Side-chain preferences of a minibinder designed against RimI

RimI is a bacterial enzyme that acetylates the N terminus of ribosomal protein S18. The target here is a RimI from Pseudomonadota, and the binder is a helical miniprotein of 65 residues.

Target sequence: MLRPARPADAQAVASLLIAARRTWLPYAPSPHSDDAVHGWVQHVLLPDGGVSVWEADGQIVGVLATAQDEAGGWIEQLYLLPGHAGQGIGSQLLAHAHATLPRPVQLYTFQQNDGARRFYERHGYQAVQFRDGSDNEEHCPDVLYRWPG

Starting binder: REEVKEELRRLIREAAEANNGDSAMELFMEFERILEENGLEDDEEFEFIRREMVEVIERFFSRRQ

Backbone model:
């Protein structure tokens, strides 16, 4: 069940992001402590707005964080718990983003994240820029995707 | 009031020069403490300054999937 994130969700959201990144992105380890991620979620991410969660059986199993600027909409975070991938939840979170964000909608993936890249390309996203990762915190090659709407 | 603004802008500059997200978050927490101690959490002018700090912090936390 999709709903807006609440301040009380901070611990669950942070835990999900930490677990999902460890599972799906082992080649791009976060340089931040778990405590820093928890602090960032509680004091920055959630208060800034644009965060939705997918709740199943009283548990948060999916997170969508969006933002917007003069260039359009941005998908900043879209993660599922490992046991909940492949059930159409990601597509429904993406549909929510497309219903609420200005066009075009953009995002970054790591070039090695084949699963995410196939997911976004299947939904009409196009790769528009490849970078070697020398200037990102993970030092891993990334790609900018754009969905024109 | 001007002294509080200068202190908050100093923390923004320090966070912008921080080496990692952990250090940046420590500076953000001090920034928030100063706002709270001075009763400025809901002040419109300080909300603008707070948004500047948030933009700095967001540079440390990856948006890559």
């Amino acid at each position: 069940m999709l709903r807006p994130a609440r301040p009380a969700d901070a611990q669950a959201v942070a835990s999900l992001l930490i677990a999902a990144r460890r599972t799906w992105l082992p080649y791009a380890p976060s340089p931040h402590s778990d405590d820093a991620v928890h602090g960032w979620v509680q004091h920055v991410l959630l208060p800034d707005g644009g965060v939705s969660v997918w709740e199943a059986d009283g548990q948060i199993v999916g997170v969508l964080a969006t933002a917007q600027d003069e260039a359009g909409g941005w998908i900043e975070q879209l993660y599922l718990l490992p046991g909940h991938a492949g059930q159409g939840i990601g597509s429904q979170l993406l549909a929510h983003a497309h219903a609420t964000l200005p066009r075009p909608v953009q995002l970054y993936t790591f070039q090695q994240n084949d699963g995410a890249r196939r997911f976004y390309e299947r939904h009409g996203y196009q790769a528009v820029q490849f970078r070697d990762g020398s200037d990102n915190e993970e030092h891993c090659p990334d790609v900018l995707y754009r969905w024109p709407g | 009031r001007e002294e509080v603004k200068e202190e908050l802008r100093r923390l923004i500059r320090e966070a912008a020069e921080a080496n990692n997200g952990d250090s940046a978050m420590e500076l953000f927490m001090e920034f928030e403490r100063i706002l709270e101690e001075n009763g400025l959490e809901d002040d419109e002018e300080f909300e603008f300054i707070r948004r500047e700090m948030v933009e700095v912090i967001e540079r440390f936390f990856s948006r890559r999937q």

The site includes a target helix bearing A36, G39, W40, H43, V44 and D48, the preceding loop with H32 and S33, and a more polar region around E76, Q77, Y108, E137 and E138. The binder's second and third helices meet the target helix and loop, while its C-terminal tail reaches into the polar region. All structures and outcomes described here come from computation, not from measurement. Each variant is made from the best design so far, the current lead, and compared with it. Swaps always refer to the binder.

The first variant, M29I, replaces a second-helix methionine that rests against the target's H43. Computed binding is essentially unchanged, and the swap is not kept. The isoleucine only grazes H43, while binder E32 gains a hydrogen bond to that histidine and binder G21 loses one to target H32. These changes may roughly cancel.

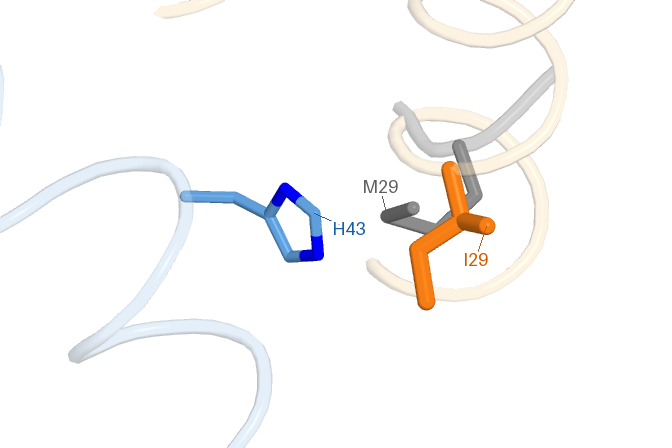
M29I beside target H43, with the old side chain in gray, the new one in orange and the target in blue. These views use one predicted model apiece and draw its polar contacts as dashes; the text counts only contacts that most of the models share.

F61N+S62Y alters the start of the tail. F61 packs against the target's H32, A36 and W40, and S62 hydrogen bonds to its Q77, E137 and E138. The predicted effect is strongly negative, with no reliable placement of the binder. Losing a buried aromatic ring or crowding in a tyrosine could each be responsible.

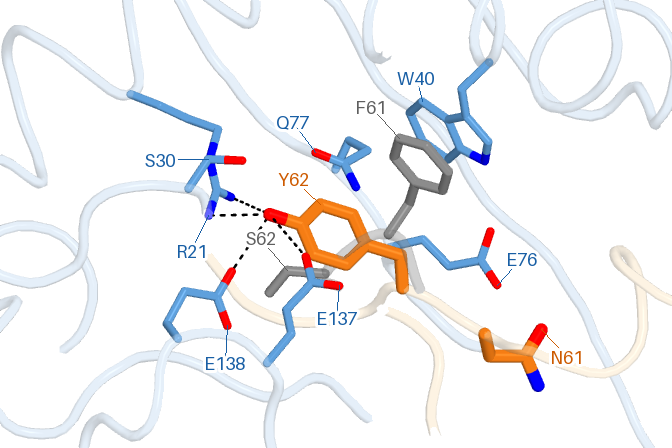
F61N+S62Y, with target residues including W40, Q77, E137 and E138.

In M25T+Q65K, the methionine being replaced lies on the target's G39 and W40. The terminal glutamine pairs its backbone with target Y108 and F110 and also hydrogen bonds to N113 and Y120. Predicted binding is much weaker, and the docking becomes uncertain. Threonine may be too short to cover W40, although the lysine could share the blame.

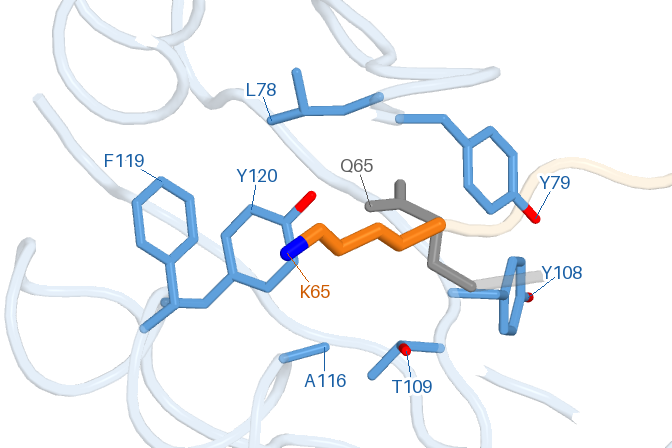
The Q65K swap, with target residues including Y108, T109 and Y120.

D22T changes a second-helix aspartate that hydrogen bonds to both the side chain and the backbone of target S33. The swap is computed to be unfavorable. Threonine keeps the side-chain bond but not the backbone one, which suggests that a hydroxyl cannot do all the work of a carboxylate here.

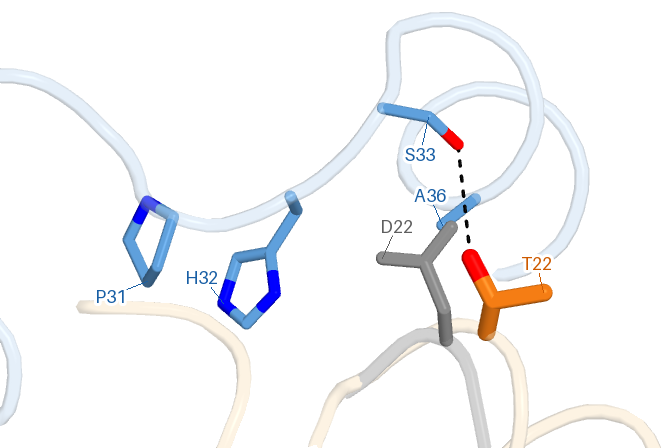
D22T near target P31, H32, S33 and A36.

M25R places a charged residue where methionine covers the target's G39 and W40. Computed binding goes down sharply, and no dependable pose emerges. Glycine leaves a hollow on a helix surface that a nonpolar side chain can fill, and burying a guanidinium group there is probably costly.

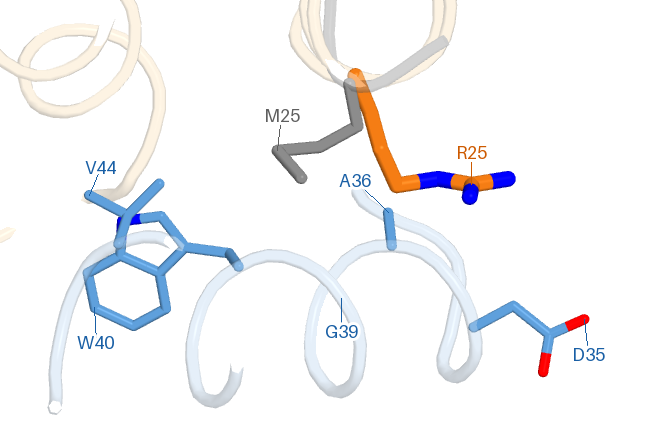
M25R, with target residues including A36, G39 and W40.

With D22I, the aspartate bonded to target S33 becomes a branched hydrocarbon. Predicted binding is weaker, and the binder's position is poorly defined. Isoleucine has no side-chain atom able to hydrogen bond, so it presumably cannot anchor this edge of the interface.

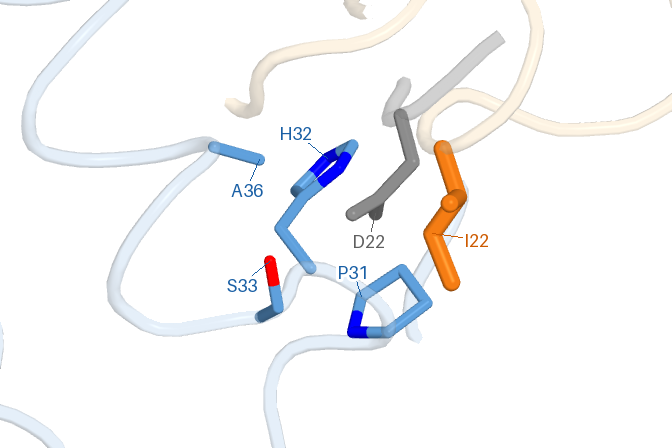
D22I beside the target segment containing P31, H32, S33 and A36.

S62R enlarges the tail serine that contacts the target's Q77, E137 and E138. The predicted effect is neutral, so the starting design remains the current lead. Arginine gives up those contacts for a salt bridge with target E76. Binder Q65 also picks up target T109, while the bond from binder G21 to target H32 disappears. The exchange appears to be about even.

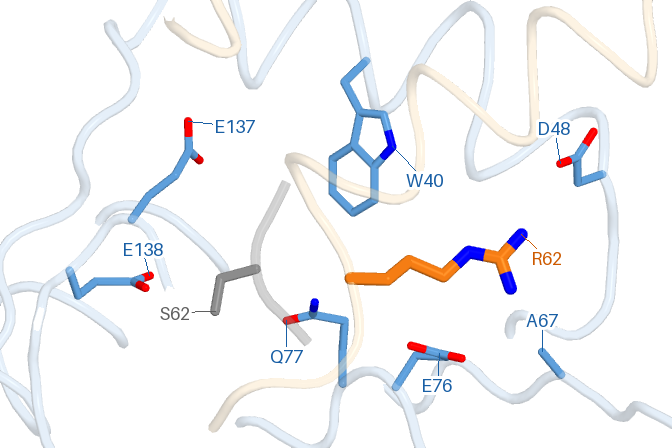
S62R, with target residues including E76, Q77, E137 and E138.

Q65R replaces the terminal glutamine, which is held by the target's Y108, F110, N113 and Y120. Computed binding goes up, and this variant becomes the current lead. The tail rearranges so that R65 forms salt bridges with target E137 and E138, pairs its backbone with E76 and packs on F110. Binder R63 gains a salt bridge to target D48, while binder G21 and S62 lose hydrogen bonds. Pairing with the acidic residues probably outweighs these losses and the nearby positive charge of target R21.

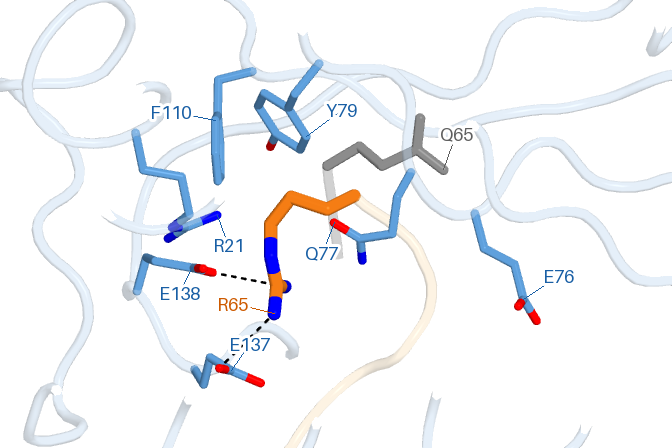
Q65R, with the earlier binder overlaid on the new pose and target residues including R21, E76, E137 and E138.

On the third helix, V54R replaces a valine that only brushes target V44. The predicted effect is large and negative. This is despite the arginine packing on V44, forming a salt bridge with target D48 and bonding to the backbone of H43. Binder R50 loses its own bond to that backbone, so the new arginine may be displacing a useful neighbor, though the contacts hardly explain so large a drop.

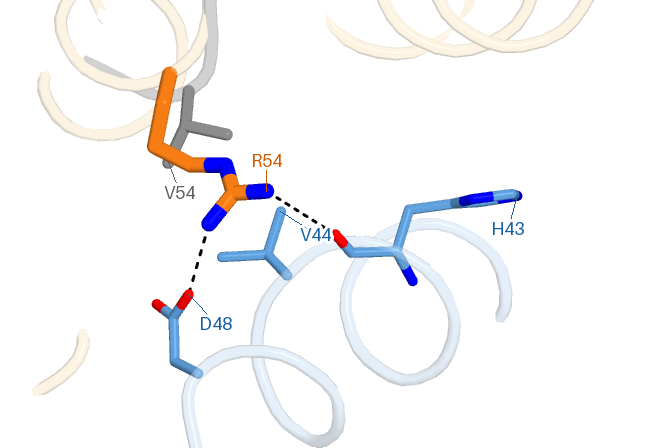
V54R with target H43, V44 and D48.

D22S shortens the aspartate, which in the current lead packs against target S33 as well as bonding to its side chain and backbone. Predicted binding is far weaker. Only the side-chain hydrogen bond survives, as with threonine, which again points to the backbone bond as important.

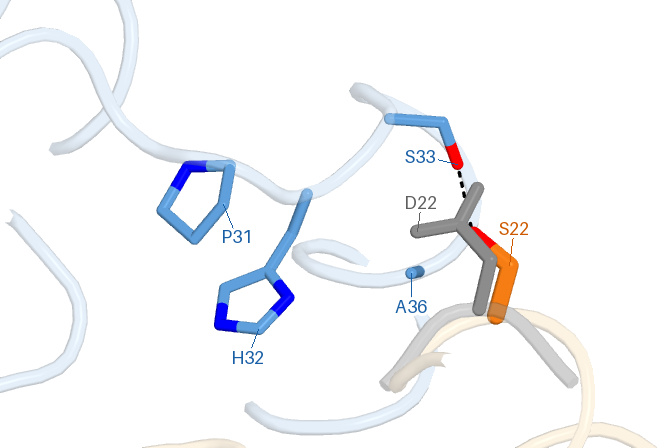
D22S near target P31, H32, S33 and A36.

E32D+F60Y changes both contacting helices. Binder E32 leans on target H43, and the backbone of F60 hydrogen bonds to target H32. The pair is computed to be favorable, and both swaps are carried forward. Aspartate keeps the packing and adds a hydrogen bond to H43, while tyrosine retains the backbone bond. The shorter acid may be better placed for the histidine, but the gain cannot be assigned to either swap alone.

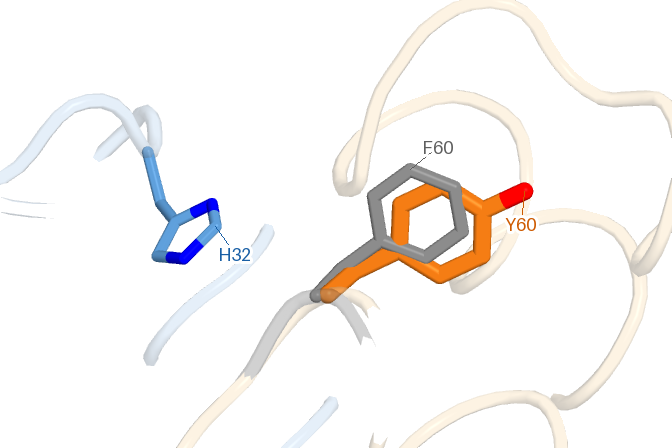
The F60Y swap beside target H32.

I57V+F61L trims a pair of nonpolar side chains. I57 lies at the fringe of the target's W40 and V44, and F61 sits against its H32, A36 and W40. Computed binding falls steeply, leaving no trustworthy pose. The smaller residues may together underfill the space around W40, although their separate effects are unknown.

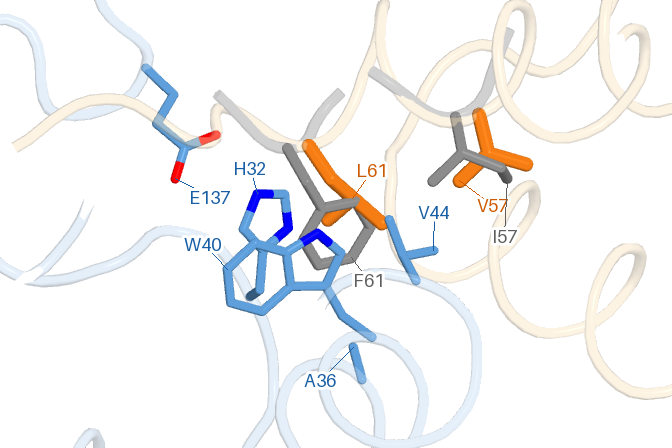
I57V+F61L, with target residues including H32, A36, W40 and V44.

S62G removes the side chain of a serine that now bonds to target E137 through both its hydroxyl and its backbone. Predicted binding stays about level, and the serine is retained. Glycine preserves the backbone bond, so the hydroxyl seems dispensable, consistent with the tolerance of arginine here.

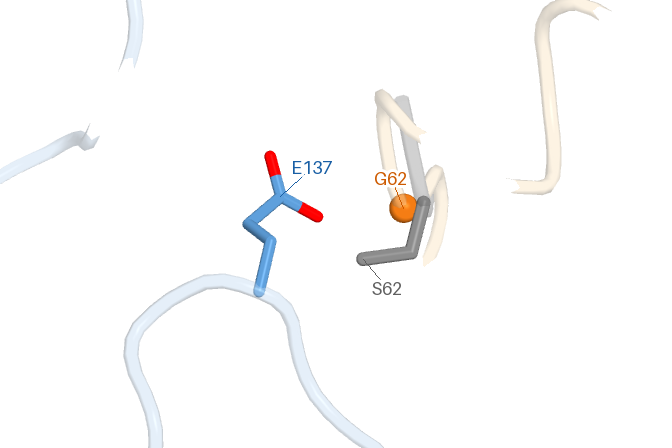
S62G beside target E137.

D32Y puts an aromatic ring in place of the aspartate that packs on and hydrogen bonds to target H43. The swap is computed to be highly unfavorable. Tyrosine still touches the histidine but makes no hydrogen bond to it. Binder F28 also loses target V44, and binder R50 loses the H43 backbone, suggesting that the bulky ring disturbs the surrounding fit.

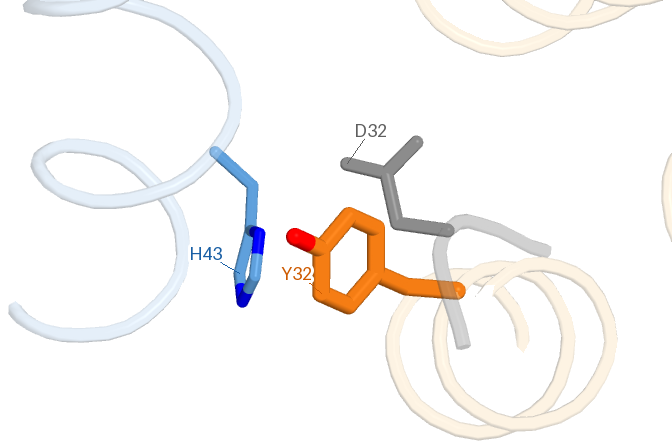
D32Y beside target H43.

D22Q substitutes a longer, neutral amide for the aspartate, which at this stage has its S33 bonds and packs against the target's S33 and A36. Computed binding goes down a long way. Glutamine bonds to the S33 side chain but loses the backbone bond and the packing. Both the length and the charge of aspartate probably suit this spot.

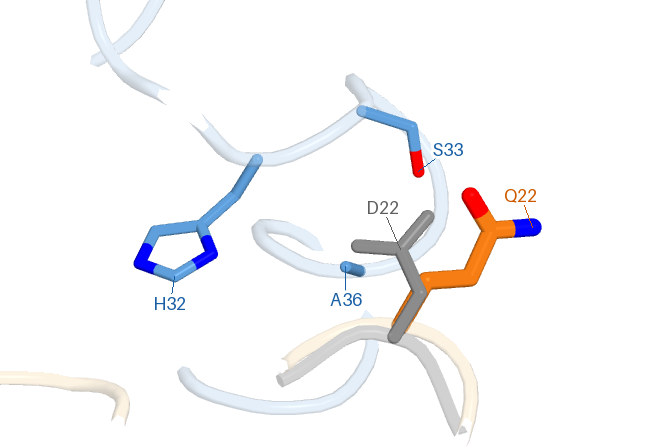
D22Q with target H32, S33 and A36.

F61M exchanges the ring lying against the target's H32, A36 and W40 for a flexible chain. The predicted effect is negative. Methionine reaches the same residues and adds a backbone hydrogen bond to W40, which binder R63 now also touches. The contacts do not account for the decline, but a flat, rigid ring may fit this aromatic setting better.

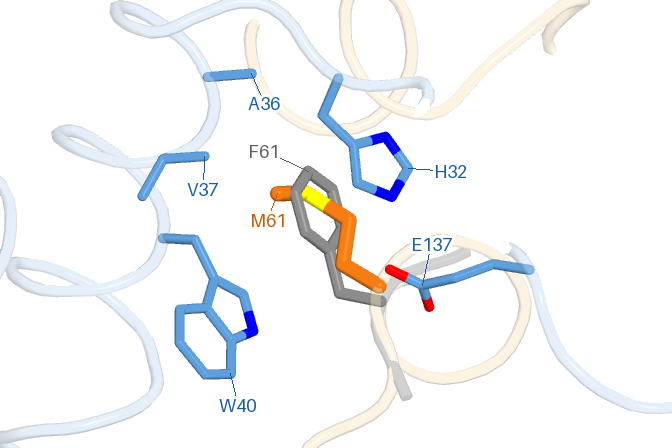
F61M, with target residues including H32, A36 and W40.

M29I is now made in a design carrying R65, D32 and Y60, where the methionine still rests on target H43. Predicted binding is stronger, and the variant becomes the current lead. Isoleucine packs against H43 this time, while binder R65 loses a backbone bond to target Y79. The contacts give no clear reason for the gain. Since this swap was neutral earlier, its value seems to depend on the surrounding design, perhaps on the nearby D32.

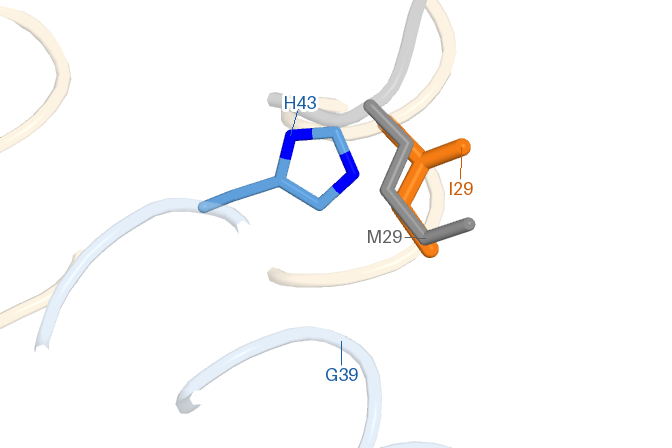
M29I with target G39 and H43.

D32E+R64M lengthens the acid bonded to target H43 and replaces a tail arginine that now forms a salt bridge with target D69 and packs on W74. The combined predicted effect is strongly negative. Glutamate touches H43 without the hydrogen bond. Methionine packs on the target's W74, E76 and Y108 but cannot pair with D69, and binder R65 regains its bond to Y79. Either lost polar interaction could explain the result.

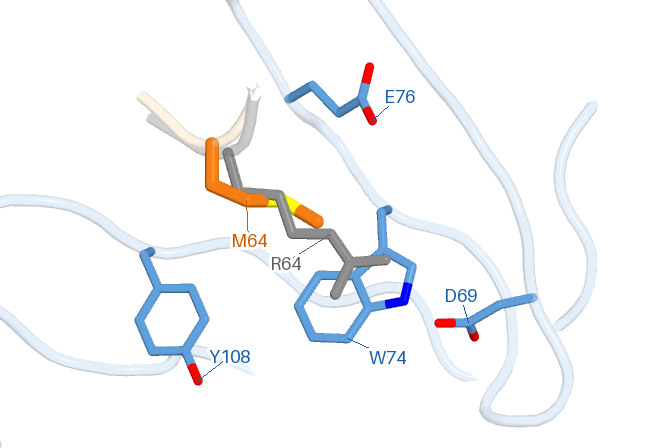
The R64M swap with target D69, W74, E76 and Y108.

F28M replaces a second-helix phenylalanine that packs on the target's H43 and V44. Computed binding goes up, and the swap is kept. Methionine packs on H43 but no longer on V44, so added contact is not the explanation. A flexible side chain may let the helices settle together more comfortably.

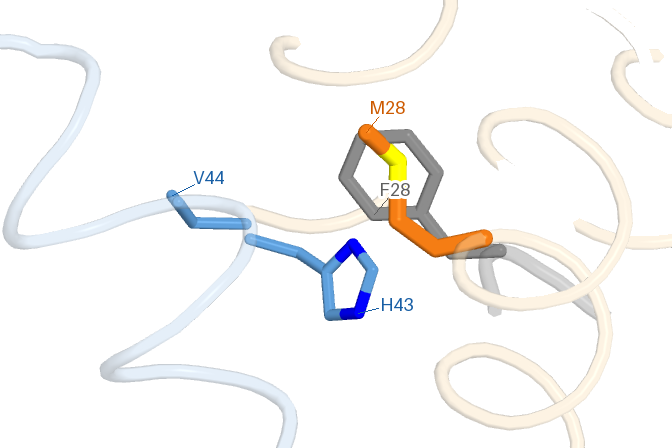
F28M with target H43 and V44.

This variant is the best design overall and differs from the start by F28M+I29's parent swap M29I+E32D+F60Y+Q65R. Its interface is modelled with confidence, and its predicted binding is much stronger than that of the starting design.

Final binder: REEVKEELRRLIREAAEANNGDSAMELMIEFDRILEENGLEDDEEFEFIRREMVEVIERYFSRRR

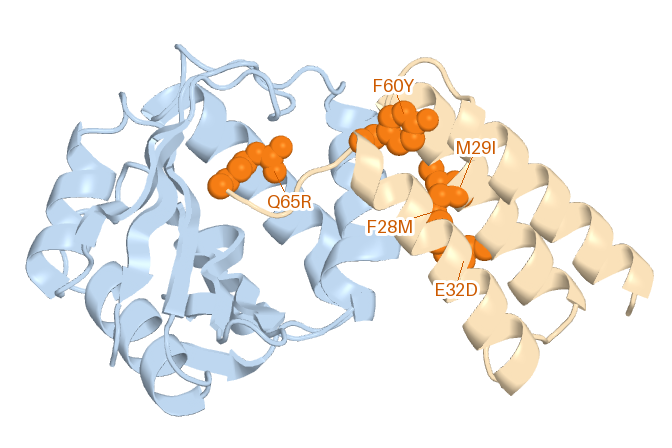
The final complex, with the target in pale blue, the binder in pale orange and the side chains changed from the start as orange spheres.

Against RimI, the predictions favor a nonpolar center held by closely fitted polar contacts. Binder M25 and F61 cover the surface around target A36 and W40, where methionine at 25 and phenylalanine at 61 outperform every variant that changes them. Binder position 22 calls for aspartate, the only residue tried that is seen to bond to both the side chain and the backbone of target S33. Around target H43, the favored arrangement is methionine at 28, isoleucine at 29 and aspartate at 32, with binder R50 bonded to the histidine's backbone. The tail suits positive charge, with binder R63 facing target D48 and E76 and binder R65 facing E137 and E138. Position 62 accepts glycine or arginine, and tyrosine at 60 is compatible but untested alone.

The predictions argue against arginine at 25 or 54, a bulky ring at 32, and any of the tested replacements for D22 or F61. They also caution against judging a swap by the contacts it adds, since a new salt bridge can accompany weaker computed binding and the same swap can fare differently as the rest of the binder changes.